# Substitutions in a minibinder against a Nostoc pentapeptide repeat protein

Our target was a pentapeptide repeat-containing protein from Nostoc sp. The site had two neighbouring parts, a helical stretch and a set of loops.

Here is the target sequence: MYLTVKSADSIFVSQQKISKQVADIKHLYLLKKSDKAHWDYLVLRNLSFIPDLSGADLSNKDISFRNLSRANLSNTNLRGANLSGSDLSYTNLSGADLMGANLLAANLTGAILTGADLTPLEIVNGRIVSFSKTDLSHAKLVGATAEGIDFDRAILFQTIMPNGVTKRNYY

And here is the starting minibinder, 63 residues long: MTPADMRVRSLASAYIYVVTNNGSADDYRFIRDGFNRFSPRGQRLFRRLARKFGREARAEAAQ

Folding the sequences together gives this model.
């Protein structure tokens, strides 16, 4: 086998992987335009509407108090994003970059955070990012980077922690 | 804001879309059914949020 034949095959496979990580442009547009009423209507009325925001750049965006349940946010750039009060239940956040993101009071019930970067930054709008009142019940954090995170302020019920150990927390 | 409050807020937001976009009878029934499943506290929150979001929508239309 010659290198050029294997290289062409590798490039094709890589391009397929990259194309599967590209967000649905209509979904991303709708989210960015802040038309929350239309978005919430679609999420609630159309069970086939599963937002595909994978690979998107949402860094430093204010997406607080949004209904993002079930959304695909895999490999999304969420650095410094404001997700406070948002419903992220059952989302796919695998590989997402959440460094410095604000998750105060967010609902991450059932979310997949495998390989995500949760490293806090000291300042987001002059405030330290916090996990206070963040609901991580049934979330999967295996392999997530979580240095500096104070999980004692979060709800940890049946949560698989970054090291793979399941935590029980009644509060 | 609790997860229950998040569901209330989401339904109130969707209700405004239904009202402002000539929603179907099925849309209104869906909103009503969701509202009726809320606790009394949730129903009060829904009414407050729907009034707030409605005022905001009208203010934007007047611009």
């Amino acid at each position: 086998m010659y290198l050029t034949v294997k290289s062409a095959d590798s490039i094709f496979v890589s391009q397929q992987k990259i194309s599967k990580q590209v967000a649905d442009i209509k979904h991303l547009y709708l989210l960015k335009k802040s038309d929350k009423a239309h978005w919430d209507y679609l999420v609630l009325r159309n069970l086939s509407f599963i937002p595909d925001l994978s690979g998107a750049d949402l860094s430093n965006k204010d997406i607080s108090f949004r209904n993002l349940s079930r959304a695909n946010l895999s490999n999304t750039n969420l650095r410094g994003a404001n997700l406070s009060g948002s419903d992220l239940s059952y989302t796919n956040l695998s590989g997402a970059d959440l460094m410095g993101a604000n998750l105060l009071a967010a609902n991450l019930t059932g979310a997949i955070l495998t390989g995500a970067d949760l490293t806090p930054l000291e300042i987001v709008n002059g405030r330290i990012v916090s996990f206070s009142k963040t609901d991580l019940s049934h979330a999967k954090l295996v392999g997530a980077t979580a240095e500096g995170i104070d999980f004692d302020r979060a709800i940890l019920f049946q949560t698989i922690m970054p090291n793979g150990v399941t935590k029980r927390n009644y509060y | 804001m609790t997860p229950a409050d998040m569901r209330v807020r989401s339904l109130a937001s969707a209700y405004i879309y239904v009202v402002t976009n000539n929603g179907s009878a099925d849309d209104y029934r869906f909103i009503r059914d969701g509202f009726n499943r809320f606790s009394p506290r949730g129903q009060r929150l829904f009414r407050r949020l729907a009034r707030k979001f409605g005022r905001e929508a009208r203010a934007e239309a007047a611009q």

Every structure and every change in binding described here came from a computational prediction, and none was measured in an experiment.

The binder's first helix lay across target loop residues such as Phe65, Asn67 and Asn107 and continued over the helical stretch, from Lys36 to Leu44. Its second helix met the target's Tyr41, Leu44 and Arg45. Each variant was compared with the best design so far, which I'll call the parent.

## Ser10Ala

Let's begin with binder Ser10, which hydrogen-bonded to target Asn67 and was replaced by alanine. As a result, predicted affinity toward the target fell, and the parent was kept. Alanine only grazed the target's Asp40, Leu44 and Asn67, and binder Ser13 lost its bond to the backbone of target Ala37. The hydroxyl probably helped seat this part of the helix.

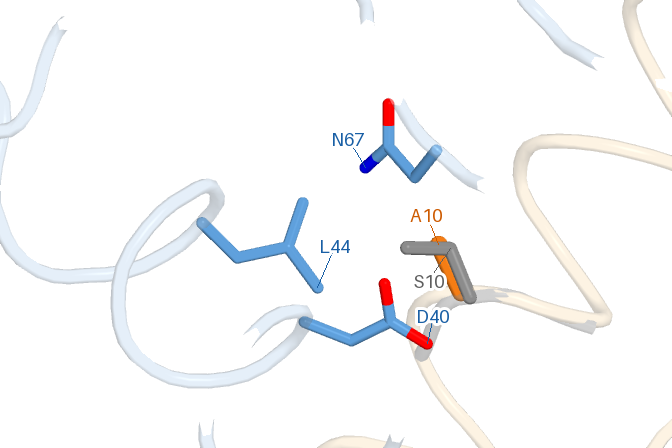
Ser10Ala beside target Asp40, Leu44 and Asn67, with the old side chain gray, the new one orange and target residues blue. Dashes in these pictures mark polar contacts in a single prediction; the discussion ignores those that don't recur across predictions.

## Val18Phe

Binder Val18, which rested against target Tyr41, became phenylalanine. This variant was predicted to engage the target far less strongly than the parent did, and was set aside. It could not be placed reliably, so I can only infer that the ring needed more room than was available.

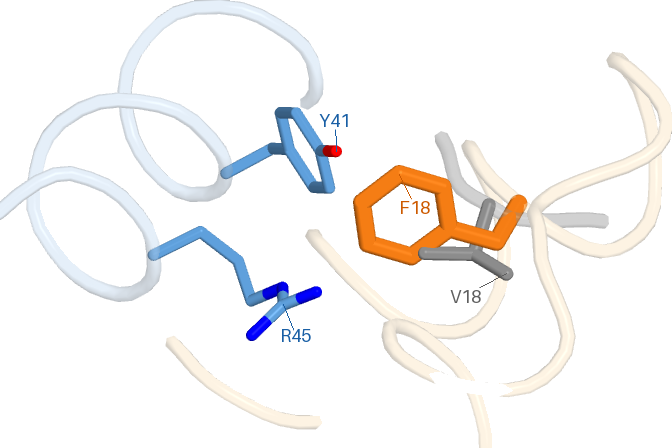
Val18Phe laid onto the parent's pose, with target Tyr41 and Arg45.

## Pro3Leu

Binder Pro3 just brushed the target's Asn107 and Asp135. If leucine took its place, the prediction said, binding would probably be greatly improved, and this variant became the parent.

Leu3 packed against target Ser89 and Asn107. Binder Arg9 gained a hydrogen bond to the backbone of target Gly85, although binder Met1 and Ala14 lost contact with target Phe65 and Asp40, respectively. The longer nonpolar side chain likely covered loop surface that proline could hardly reach.

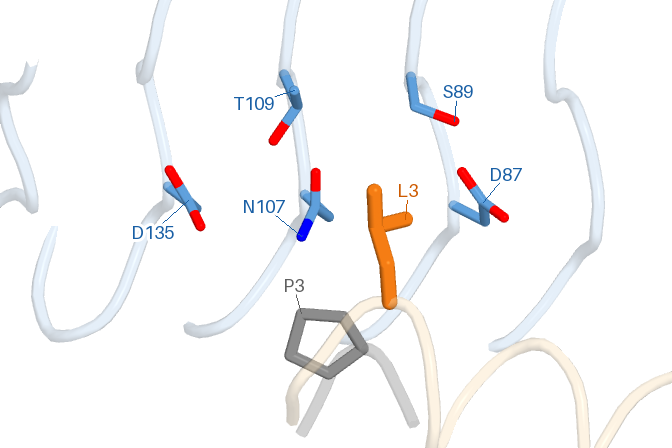
Pro3Leu among target Asp87, Ser89, Asn107, Thr109 and Asp135.

## Phe30Met

On the binder's second helix, Phe30 lay against target Leu44 and Arg45. With methionine there, much predicted affinity was lost, and phenylalanine stayed. Met30 touched the same residues and added target Tyr41, so the contacts alone didn't explain the drop. Perhaps a flexible chain stood in poorly for a broad, rigid ring.

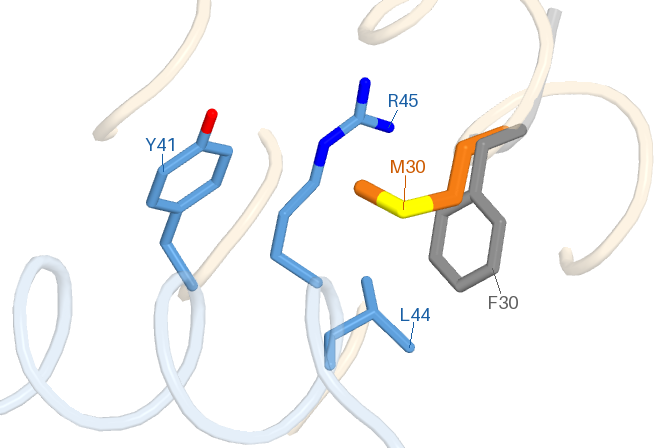
Phe30Met with target Tyr41, Leu44 and Arg45.

## Tyr17Phe

Binder Tyr17 nestled against target Ala37, His38 and Tyr41, and phenylalanine removed only its hydroxyl. In the model, this variant engaged the target about as strongly as the parent did, and it was not adopted. Phe17 kept the same partners, suggesting that the hydroxyl contributed little.

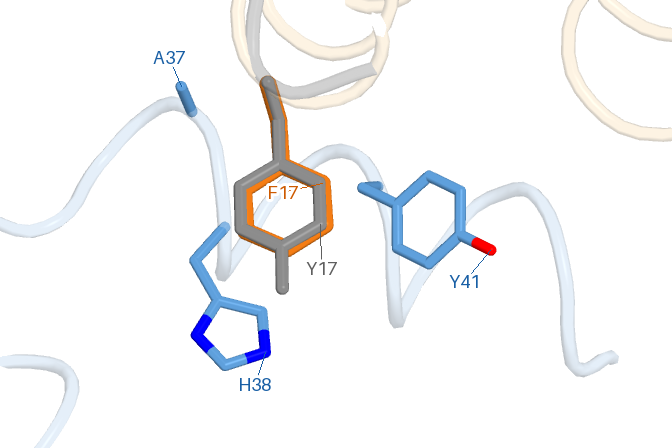
Tyr17Phe with target Ala37, His38 and Tyr41.

## Phe30Leu

Now back to binder Phe30, over target Leu44 and Arg45. With leucine in its place, binding was expected to be compromised, so the parent stood.

Leu30 kept both partners, but contacts along the first helix shifted. Binder Met1 and Ala14 gained packing, Leu11 left target Leu44, and Arg9 and Ser10 lost their hydrogen bonds to target Gly85 and Asn67. Together with methionine, this suggested that the ring's shape mattered beyond its hydrophobicity.

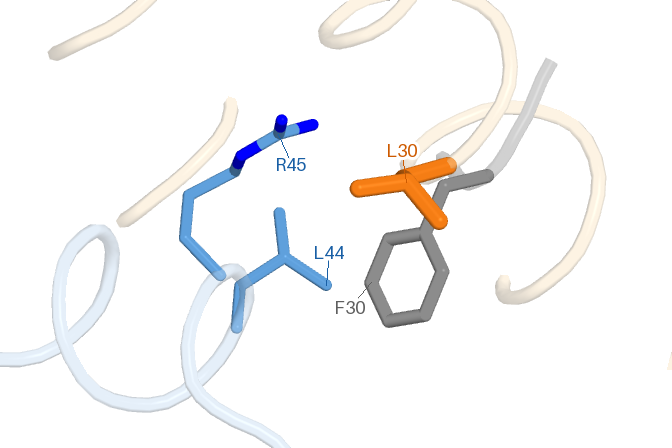
Phe30Leu with target Leu44 and Arg45.

## Ser13Met

Binder Ser13, which touched and hydrogen-bonded to target Asp40, became methionine. Predicted affinity was essentially neither gained nor lost, and the parent remained. Met13 gave up the bond but lay along target Lys36, Ala37 and Asp40, so wider packing may have offset the lost polar contact.

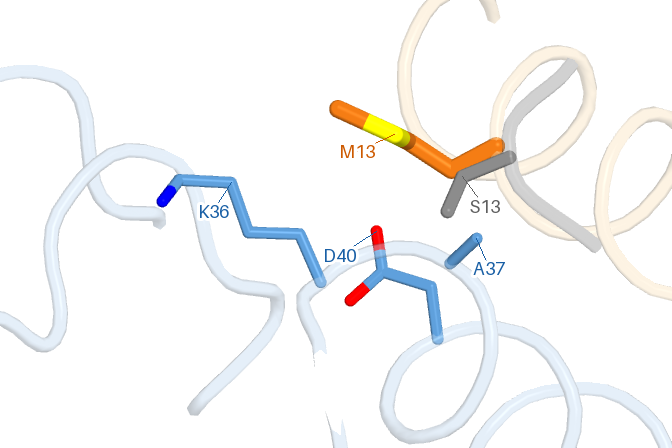
Ser13Met with target Lys36, Ala37 and Asp40.

## Ser13Arg

The same serine, bonded to target Asp40, was then changed to arginine. This variant was predicted to engage the target more strongly than the parent did. It became the new parent, carrying Pro3Leu with it.

Like methionine, Arg13 lay along target Lys36, Ala37 and Asp40, but it also formed a salt bridge with Asp40 and a hydrogen bond to the backbone of target Phe65. Binder Ser10 picked up packing against target Asp40 and Leu44. A long chain with a charged tip apparently gave enough to outweigh the nearby positive charge of Lys36.

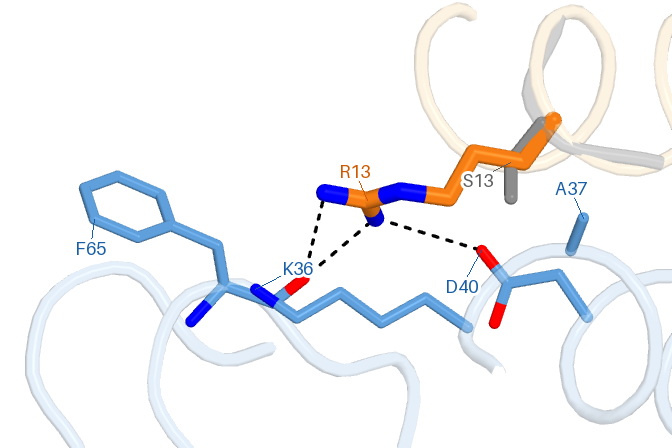
Ser13Arg with target Lys36, Ala37, Asp40 and Phe65.

## Val18Ile

What about isoleucine for binder Val18, against target Tyr41? By the prediction, binding would probably be almost untouched, and valine was retained. Ile18 met the same tyrosine, so a little extra bulk seemed to fit without adding anything useful.

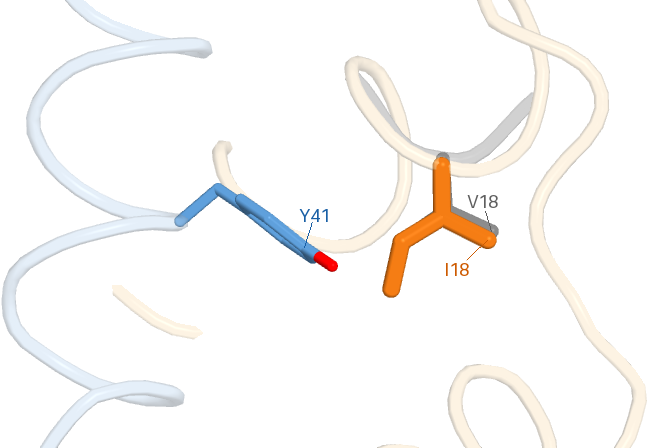
Val18Ile beside target Tyr41.

## Asn36Asp

Binder Asn36, on the second helix, had no consistent contact with the target. Changing it to aspartate left computed affinity about where it was, and the substitution was not kept. Asp36 found no steady partner either, which probably explains why its charge mattered little. Elsewhere, binder Ser10 traded packing against target Asp40 and Leu44 for Asn67.

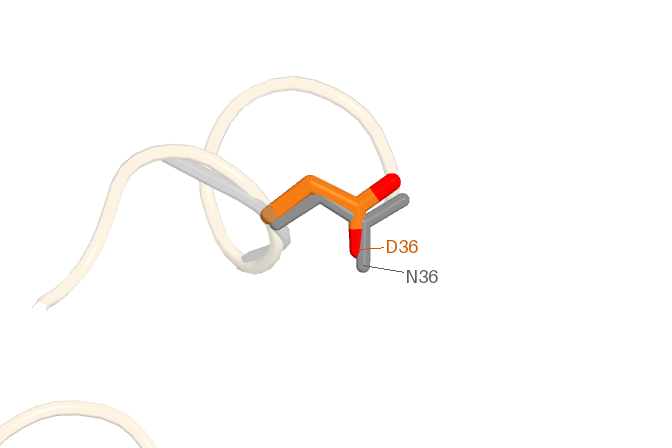
Asn36Asp, with no target residue close enough to be drawn.

## Leu11Phe

Binder Leu11, which leaned on target Leu44, became phenylalanine. The variant's modelled hold on the target was about as strong as the parent's, and leucine stayed. Phe11 also rested on Leu44, so either hydrophobic side chain appeared to serve.

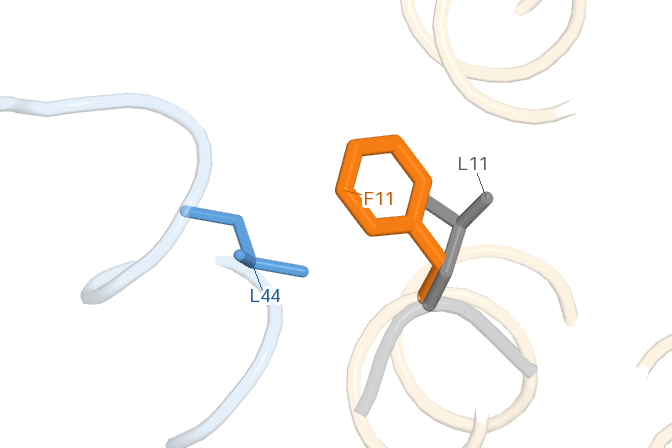
Leu11Phe beside target Leu44.

## Tyr17Lys

Next, lysine replaced binder Tyr17, whose ring met target Ala37, His38 and Tyr41. Binding was expected to be severely compromised, and the parent was kept. No trustworthy arrangement of the complex emerged. Presumably a slender, charged chain could not supply the ring's flat packing surface.

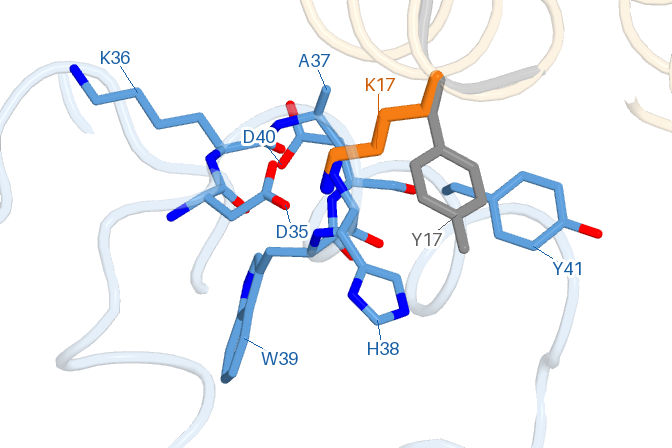
Tyr17Lys laid onto the parent's pose, with target residues Asp35 through Tyr41.

## Met6Gln

Binder Met6 lay over the target's loop residues Ser86, Asp87 and Asn107. As a result of substituting glutamine, a great deal of predicted affinity was lost, and methionine stayed.

Yet Gln6 made hydrogen bonds to target Asn107 and the backbones of Gly85 and Ser86. Meanwhile, binder Leu3 came away from target Ser89, and binder Ser10 lost its packing against target Asp40 and Leu44. A polar group must shed water to enter an interface, and the new bonds may not have repaid that cost and the lost packing.

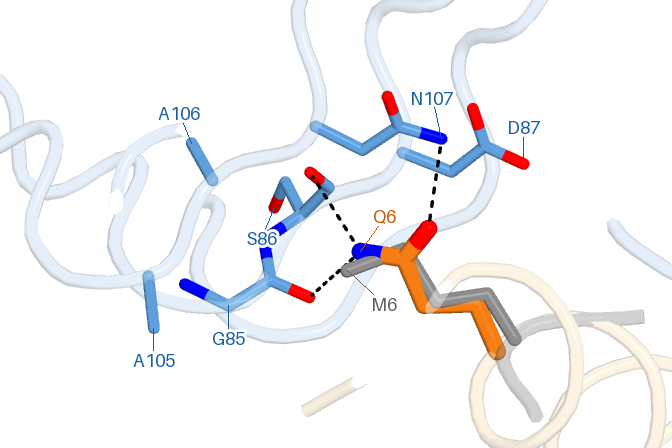
Met6Gln with target Gly85 through Asp87 and Ala105 through Asn107.

## Asp27Glu

Binder Asp27 hydrogen-bonded to target Tyr41 and formed a salt bridge with target Arg45. The glutamate variant was predicted to engage the target less strongly than the parent did, and was dropped. Glu27 still touched and bonded to Tyr41, but the salt bridge was gone. The extra methylene likely put the same charge in a less useful place.

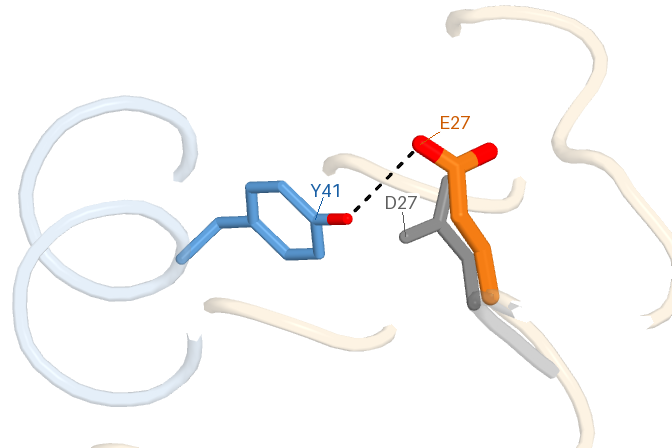
Asp27Glu beside target Tyr41, with the parent laid onto the variant's pose.

## Ser10Leu

In this parent, binder Ser10 hydrogen-bonded to target Asp40 and Asn67 and sat against Asp40 and Leu44. If it became leucine, modelled binding would probably be badly compromised, so serine remained. The variant had no dependable placement. Leucine removed the hydroxyl and likely crowded a close approach between the proteins.

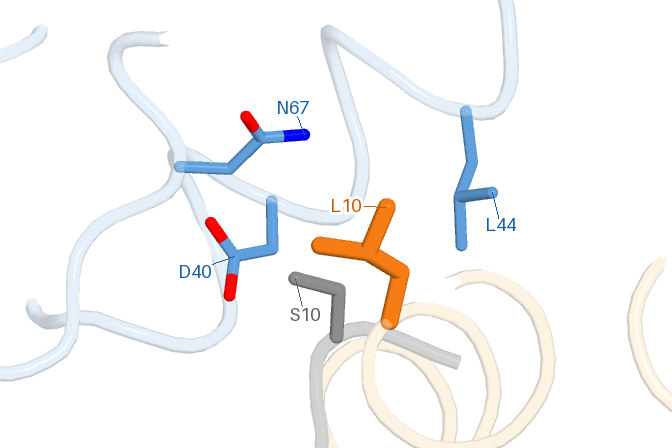
Ser10Leu with target Asp40, Leu44 and Asn67.

## Tyr17Gln

Glutamine was also tried for binder Tyr17, against target Ala37, His38 and Tyr41. Predicted affinity fell sharply as a result, and tyrosine was retained. The modelled complex was too uncertain to read contacts from. Since phenylalanine was tolerated while lysine and glutamine were not, the aromatic ring looked like the important feature.

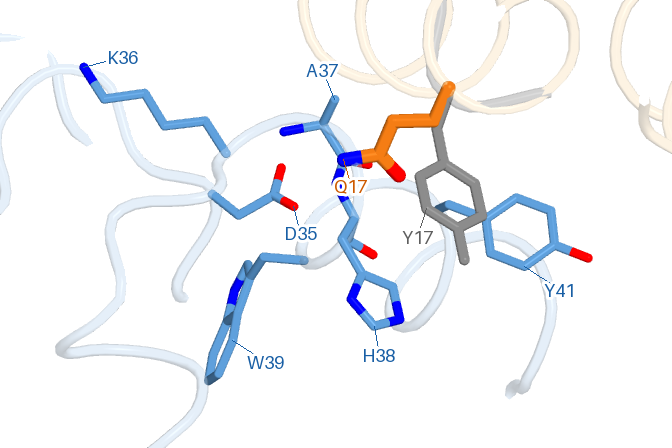
Tyr17Gln laid onto the parent's pose, with target residues including Ala37, His38 and Tyr41.

## Arg9Ile

Binder Arg9 lay against target Phe65 and hydrogen-bonded to the backbone of target Gly85. The isoleucine variant was computed to engage the target much less strongly than the parent did, and was discarded. Ile9 merely skimmed target Asp40, and binder Leu3 and Ser10 lost packing too. A short, branched chain apparently offered neither the reach nor the bonding tip needed at these loops.

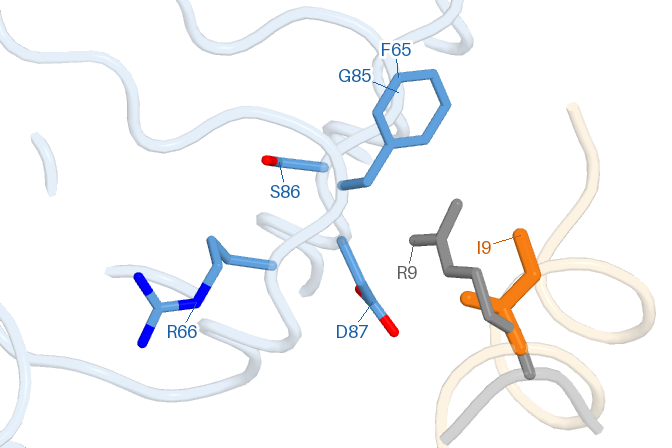
Arg9Ile with target Phe65, Arg66, Gly85, Ser86 and Asp87.

## Ala14Tyr

Binder Ala14 held its methyl group against target Tyr41. With tyrosine there, binding was expected to suffer greatly, and alanine stayed. The prediction gave no reliable position for the binder. My inference is that the helix lay too close to the target to admit a large ring.

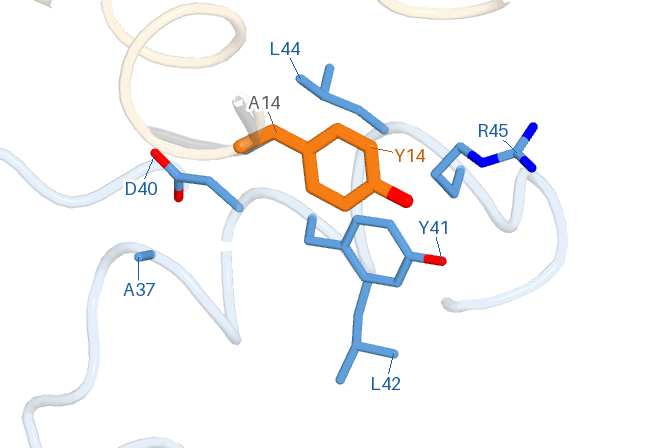
Ala14Tyr laid onto the parent's pose, with target residues including Asp40, Tyr41 and Leu44.

## Ser10Asn

Binder Ser10, bonded to target Asp40 and Asn67, was exchanged for asparagine. The result was a large loss of predicted affinity, and the parent stood. Asparagine can form hydrogen bonds, yet no convincing bound arrangement appeared. Both it and leucine fared worse than alanine had against an earlier parent, suggesting that space was tight here.

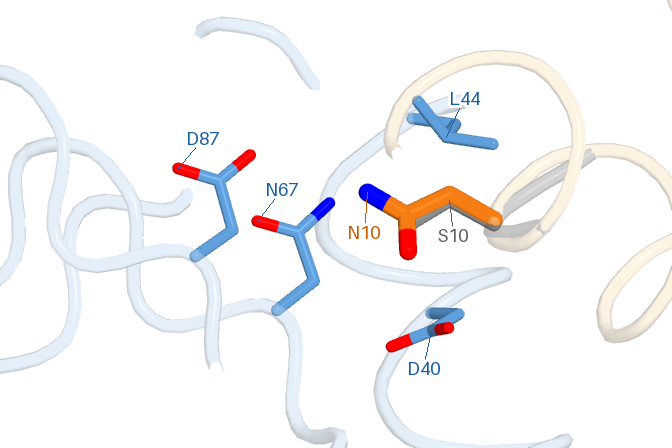
Ser10Asn laid onto the parent's pose, with target Asp40, Leu44, Asn67 and Asp87.

## What this target wants from a binder

The best design overall carried Pro3Leu and Ser13Arg. It was predicted to bind far better than the starting design, and its interface was modelled with confidence.

Here is its sequence: MTLADMRVRSLARAYIYVVTNNGSADDYRFIRDGFNRFSPRGQRLFRRLARKFGREARAEAAQ

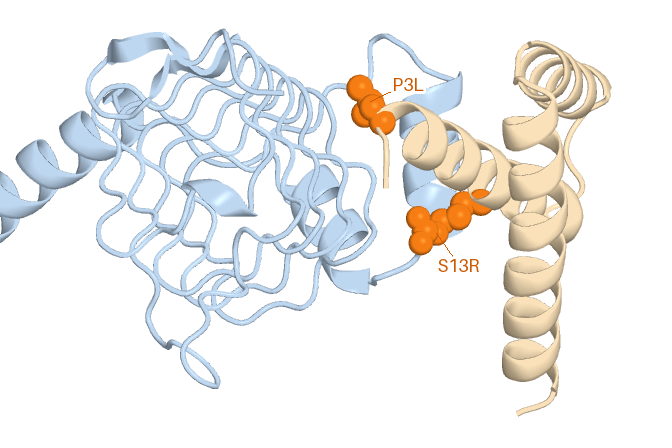
The whole final complex, with the target pale blue, the binder pale orange and the Pro3Leu and Ser13Arg side chains as orange spheres.

So what did the predictions favor? Over the target's loops, they favored nonpolar packing from binder Leu3 and Met6, with Arg9 reaching target Phe65 and Gly85. Around target Asp40, they favored a small hydroxyl-bearing residue at binder position 10 and a long, positively charged one at 13.

Around the target's Tyr41, Leu44 and Arg45, they favored a small residue at binder position 14, an aromatic ring at 17, valine or isoleucine at 18, the short acid aspartate at 27 and phenylalanine at 30. Position 11 accepted leucine or phenylalanine.

The changes to avoid, by these predictions, were adding bulk at binder positions 10 and 14, putting a ring at 18, removing the rings at 17 and 30, making position 6 polar, and giving up the polar contacts of Arg9, Ser10 and Asp27.